How does a protein grip a surface made of a strand with backbone groups to pair, a loop bearing a proline and a tryptophan, and a scattering of charges? Each asks for different chemistry, and a binder has to supply it all in one pose. That was the problem posed by this site on a bacterial TRAM domain-containing protein.

The target's sequence was: MLRAVPHSARHDLILTLKSTGLRESIRLVGQRIDAFAHLRKLMGQPIHTLTQGKENTVLGFDGPTVLVATAKAPWGEPVEVADVQAALDRLSAGEEVEVTVESLGHRSAFVGAMLAQVPGAVVSKTRPRKVRIA

The starting nanobody was: QVQLVESGGGLVQAGGSLRLSCAASGLTLSTALLGWFRQAPGKEREFVAAISANGRTSYADSVKGRFTISRDNSKNTQYLQMNSLKPEDTAVYYCAAIKVLRDYGGGIARYWGQGTQVTVSS

Every structure here was predicted, and every effect reflects a model's judgement of the interface, with nothing measured. Numbering runs sequentially along each chain and follows no antibody scheme.

At the start, the binder's Leu33, Phe37, Ala50, Ala96 and Ile98 surrounded the target's Trp75, while its Phe47 and Ser58 lay against target Pro74. Its CDR3 loop hydrogen-bonded to the target's Arg40 and Phe61, and arginines paired with the target's Glu55 and Asp62.

The first mutant carried Val100→Leu and Ile108→Val in CDR3. Val100 had grazed the target's Met43 and Leu59; Ile108 had rested on target Gly60 and Asp62 and bonded, backbone to backbone, with Phe61. The modelled interface deteriorated. No reliable pose emerged to show which change in size mattered.

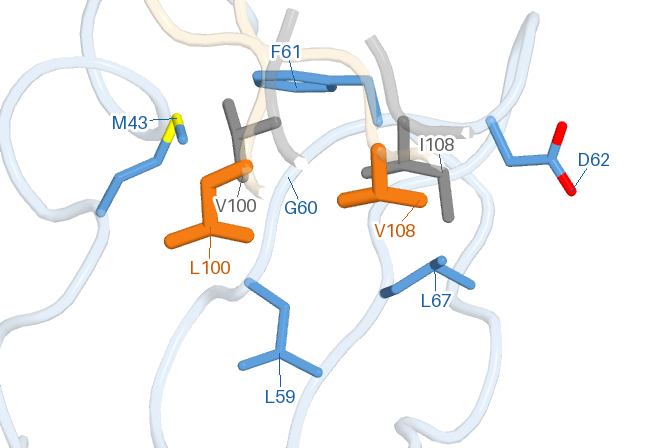
Ile108→Val and Val100→Leu with target Met43, Leu59, Gly60, Phe61 and Asp62, showing old side chains in gray, new ones in orange and target residues in blue. Dashes in these pictures mark polar contacts in a single prediction; the text counts only contacts that most of the models share.

Ala50→Met lengthened a CDR2 side chain that touched the target's Trp75. The modelled interface held about level, and the mutation was dropped. Methionine reached target Pro74 as well, and binder Ile108 picked up target Leu67, but the added contact brought no evident benefit.

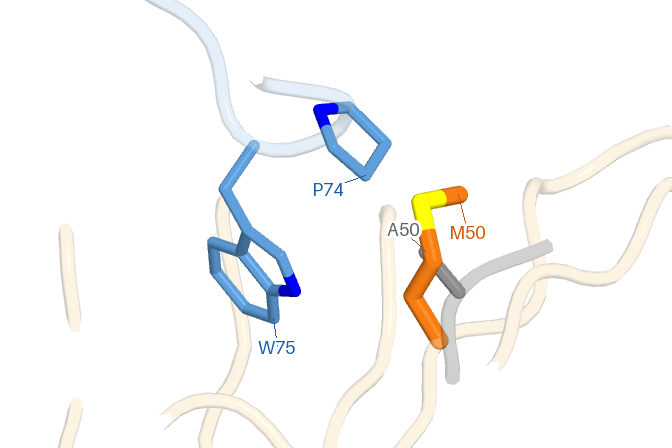
Ala50→Met beside target Pro74 and Trp75.

Next came Leu34→Phe, Ala96→Leu, Gly105→Asp and Arg110→Lys. Ala96 had sat against the target's Trp75, which Leu34 only brushed; Gly105's backbone had bonded to target Arg40, and Arg110 had formed a salt bridge with target Asp62. The modelled interface deteriorated sharply, leaving the pose uncertain. An acid near an arginine sounds attractive, but replacing glycine may have disturbed the backbone making that bond, and the other mutations were suspects too.

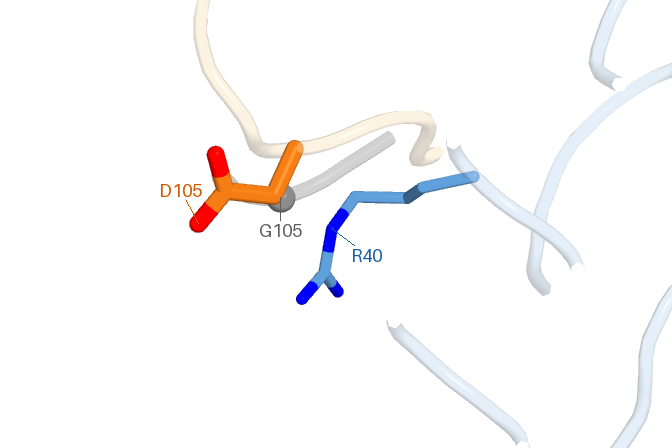
Gly105→Asp with target Arg40.

Ser58→Arg and Gly106→Leu enlarged two small residues, the first lying on the target's Pro74 and the second hydrogen-bonded to the backbone of its Phe61. The result was a large deterioration, with no dependable pose. Crowding at either position could explain it.

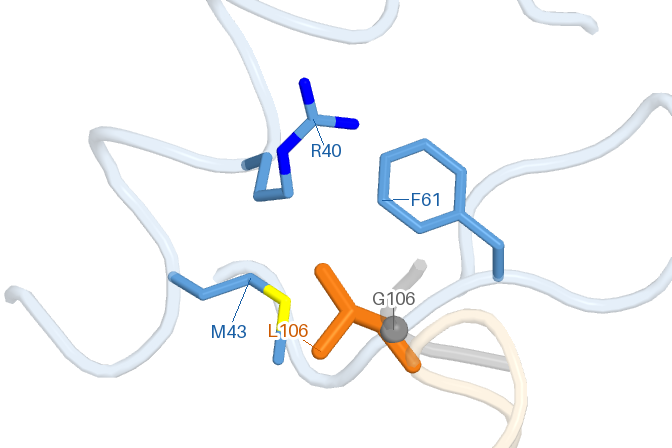
Gly106→Leu with target Arg40, Met43 and Phe61.

Another mutant combined Gly35→Ser, Ser58→Thr and Gly107→Asp. The glycines had only skimmed the target's Trp75 and Phe61, respectively, while the serine met its Pro74. Here the modelled interface deteriorated. The binder could not be placed with confidence, so the cause stayed open.

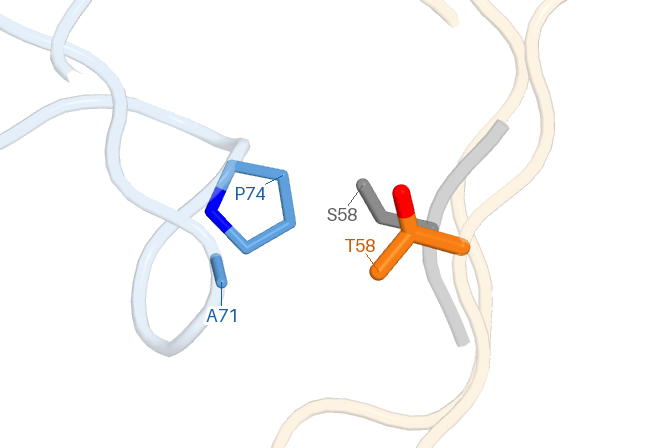
Ser58→Thr near target Ala71 and Pro74.

Arg56→Tyr, Ile98→Leu and Ile108→Trp altered the partners of the target's Glu55, its Trp75 and its strand around Phe61. The modelled interface deteriorated badly, and no trustworthy pose remained. Losing the salt bridge, or forcing an indole against the strand, might have been responsible.

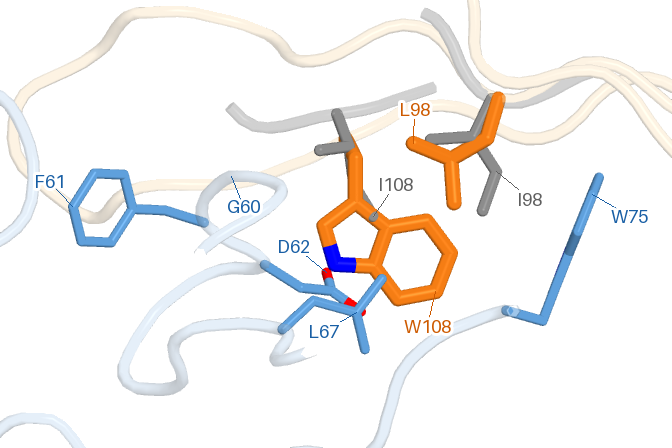
Ile108→Trp and Ile98→Leu, laid onto the earlier pose, with target Gly60, Phe61, Leu67 and Trp75.

Then came Leu33→Gln, Gly35→Thr, Ala97→Val and Gly105→Tyr. Leu33 had leaned on the target's Trp75, with Gly35 and Ala97 at the edge of contact, and Gly105 had bonded to target Arg40. A steep deterioration followed, without a settled pose. Added bulk near the tryptophan and the loss of a flexible glycine were both plausible causes.

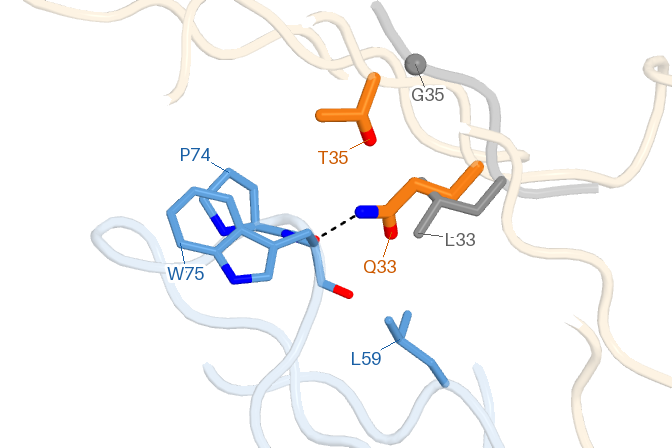
Leu33→Gln and Gly35→Thr with target Leu59, Pro74 and Trp75.

Arg56→Tyr and Gly106→Leu reappeared as a pair, replacing the salt-bridge partner of the target's Glu55 and a backbone partner of its Phe61. The modelled interface deteriorated severely, and the pose was unresolved. Each mutation had now accompanied two large losses, though neither had been tested alone.

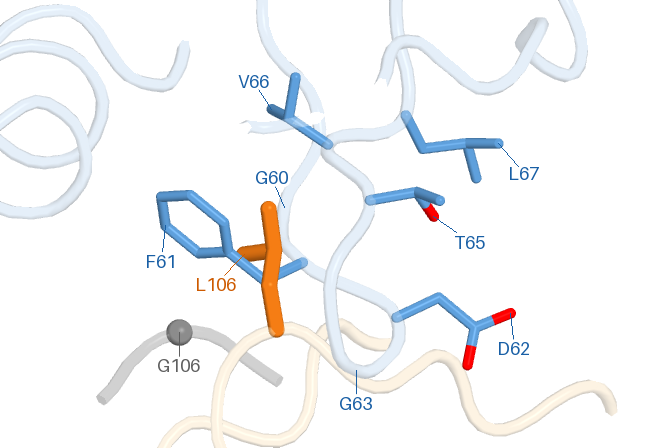
Gly106→Leu, laid onto the earlier pose, with target Gly60, Phe61, Asp62 and Gly63.

Ile98→Lys, Lys99→Val and Arg110→Thr rearranged the charges of CDR3. Ile98 had touched the target's Trp75, Lys99 had no lasting partner, and Arg110 had paired with target Asp62. The modelled interface improved, and this mutant replaced the starting design as the running best. Lys98 lay against target Trp75 and hydrogen-bonded to its backbone, a dual role suited to a carbon chain tipped with an amine. Thr110 gave up the salt bridge, while binder Ile108 traded target Asp62 for Leu59 and Leu67. That greasier setting may have helped, but no single mutation could claim the gain.

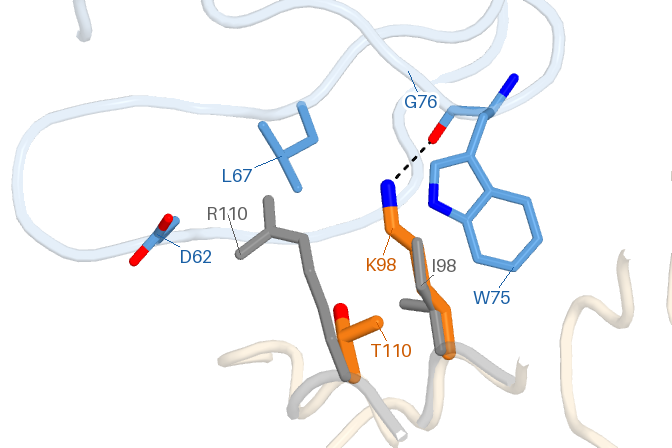
Ile98→Lys and Arg110→Thr with target Asp62, Leu67 and Trp75.

On that background, Ala96→Leu and Gly105→Glu changed residues contacting the target's Trp75 and Arg40. The modelled interface deteriorated greatly, with no credible pose. As before, a tight space by the tryptophan or a loop that needed glycine would fit.

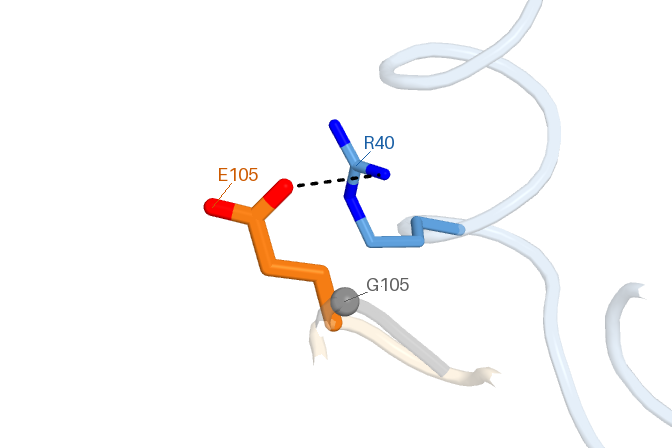
Gly105→Glu with target Arg40.

Ser58→Thr and Ile108→Val were joined by two reversions, Lys98→Ile and Thr110→Arg. Ser58 had touched the target's Pro74, and Ile108 its Leu59, Gly60 and Leu67; Lys98 had held target Trp75, which Thr110 grazed. Against the running best, the modelled interface deteriorated. The salt bridge to target Asp62 returned, but the hydrogen bond to Trp75 vanished, and Val108 kept its backbone bond while losing both target leucines. Valine may simply have been too short, although the reversions could share the blame.

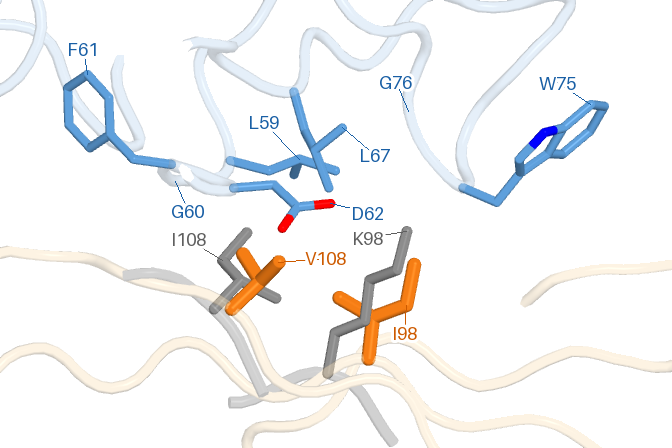
Ile108→Val and Lys98→Ile with target Leu59, Gly60, Leu67 and Trp75.

Gly107→Leu, on its own, added a side chain where the binder scarcely met the target's Phe61. The modelled interface improved, and Leu107 joined the running best. Contact remained marginal and did not explain the gain; perhaps leucine restricted the loop to a useful shape.

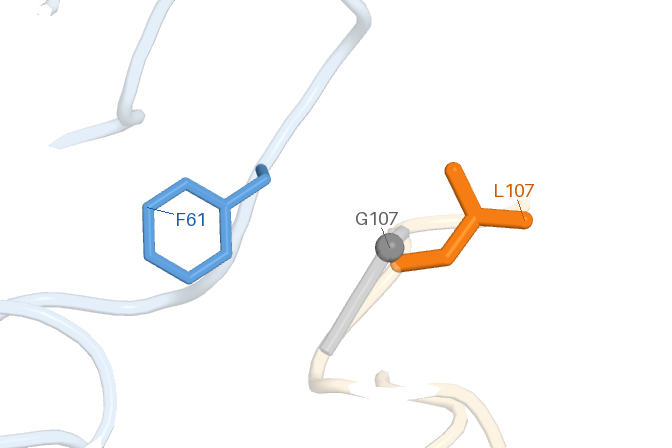
Gly107→Leu beside target Phe61.

Ser52→Asn changed a CDR2 residue just within reach of the target's Pro74. The modelled interface was essentially unchanged, and the running best stood. Asparagine found no stable partner, suggesting a peripheral position.

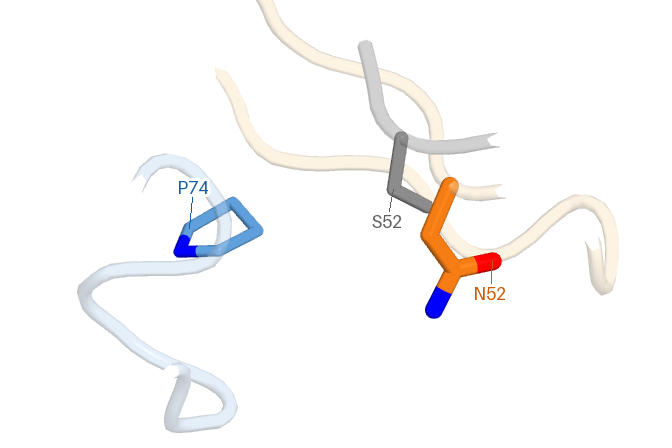
Ser52→Asn near target Pro74.

Ser58→Ala came with Leu107→Ile. By now Ser58 both touched the target's Pro74 and bonded to the backbone of its Lys72, while Leu107 brushed target Phe61. This made little difference, and neither mutation was kept. Ala58 retained the proline contact without the hydrogen bond, which therefore seemed dispensable, and Ile107 stayed as marginal as leucine.

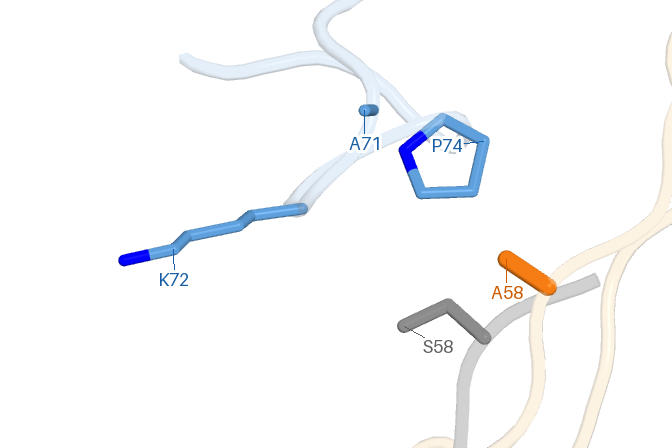
Ser58→Ala with target Ala71, Lys72 and Pro74.

Lys98→Tyr, Arg102→Glu and Ile108→Val followed. Lys98 had engaged the target's Leu67 and Trp75, Arg102 had skimmed its Met43 and Gly44, and Ile108 had covered its strand leucines. The modelled interface deteriorated heavily, and the pose became unreliable. The shorter valine was again a suspect, alongside a bulky ring and a swing toward negative charge.

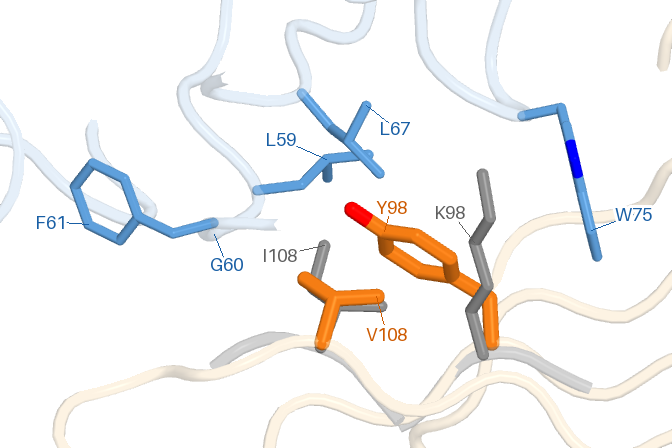
Ile108→Val and Lys98→Tyr, laid onto the earlier pose, with target Leu59, Phe61, Leu67 and Trp75.

Ser52→Asn returned with Arg56→Lys. Ser52 had grazed the target's Pro74; Arg56 had paired with target Glu55 and rested on Ala71. The modelled interface improved, and both entered the running best. Lys56 kept the salt bridge, and Asn52 stayed unengaged. Binder Leu33 shifted from target Pro74 to Leu59, binder Phe47 met that proline, and Lys98 lost its hydrogen bond. Since Asn52 alone had been neutral, lysine probably drove the gain, perhaps by letting the binder settle differently.

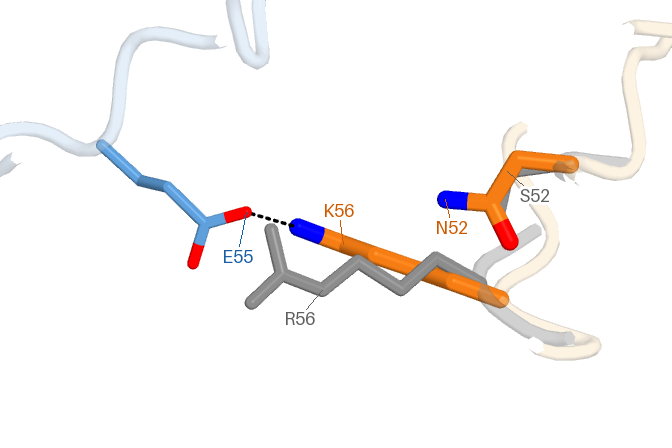
Arg56→Lys and Ser52→Asn with target Glu55, the old binder laid onto the new pose.

Leu33→Met, Gly35→Asp, Lys98→Arg and Ile108→Leu arrived together. Leu33 and Lys98 had flanked the target's Trp75, with Gly35 close by, and both Leu33 and Ile108 had touched target Leu59. The modelled interface deteriorated by a wide margin. Arg98 bonded to the tryptophan's backbone and binder Phe47 gained contact with that residue, but Met33 and Ala96 lost it, and Leu108 let go of target Leu59. Asp35 had no steady target partner, so an unsatisfied charge may have compounded the altered packing.

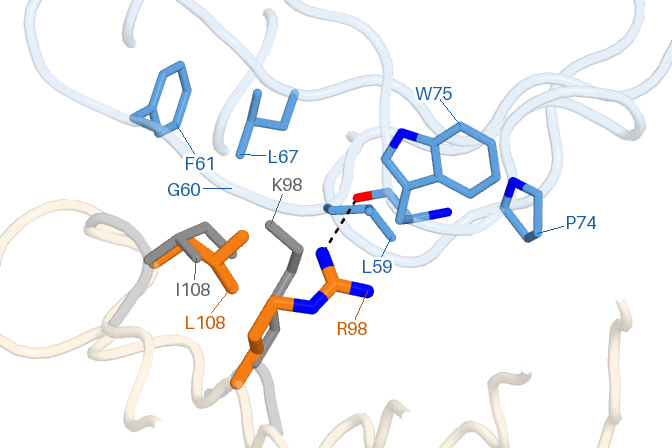
Ile108→Leu and Lys98→Arg with target Leu59, Gly60, Leu67 and Trp75.

Leu33→His was combined with Arg102→Leu, Tyr104→Arg and Ala109→Glu. Leu33 had spanned the target's Leu59 and Trp75, Arg102 had brushed its Met43, and the other two had no persistent contacts. The modelled interface improved, and all four were kept. His33 left the tryptophan but stayed against target Leu59 and hydrogen-bonded to its backbone; the others gained no contacts. A ring able both to pack and to satisfy a strand's polar group offered a likely explanation, though histidine was never tested alone.

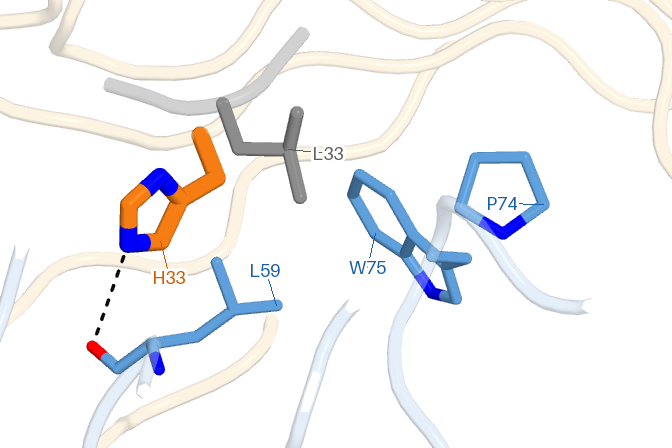
Leu33→His with target Leu59, Pro74 and Trp75.

That mutant was the best overall, with a confidently modelled interface greatly improved over the start. It carried His33, Asn52, Lys56, Lys98, Val99, Leu102, Arg104, Leu107, Glu109 and Thr110.

Its sequence was: QVQLVESGGGLVQAGGSLRLSCAASGLTLSTAHLGWFRQAPGKEREFVAAINANGKTSYADSVKGRFTISRDNSKNTQYLQMNSLKPEDTAVYYCAAKVVLLDRGGLIETYWGQGTQVTVSS

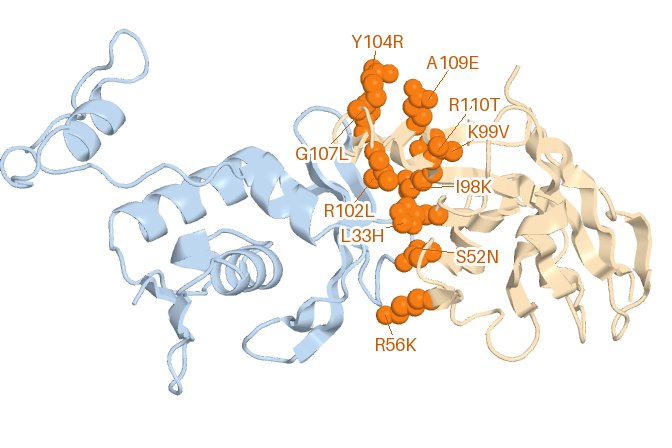
The whole final complex, with the target pale blue, the binder pale orange and side chains that differ from the start as orange spheres.

So what did this target want? Along its strand, the predictions favored backbone bonds from the binder's Gly106 and Ile108 to target Phe61, with that isoleucine covering target Leu59, Gly60 and Leu67, and binder Gly105 bonding to nearby target Arg40. At binder position 33, they favored a design whose side chain could both pack and hydrogen-bond. Around the target's Trp75 they favored the binder's aromatic Phe37, small Ala96 and slender Lys98; against target Pro74, Phe47 and a small residue at 58; and opposite target Glu55, a positive charge at 56, preferably lysine. The salt bridge to target Asp62 appeared expendable.

The predictions disfavored mutants that replaced the binder's Gly105, Gly106 or Ile108, enlarged Gly35 or Ala96, or put tyrosine at 56, although each of those changes always came with others. Glycines had to be judged individually, since position 107 benefited from leucine right beside two that seemed best left alone.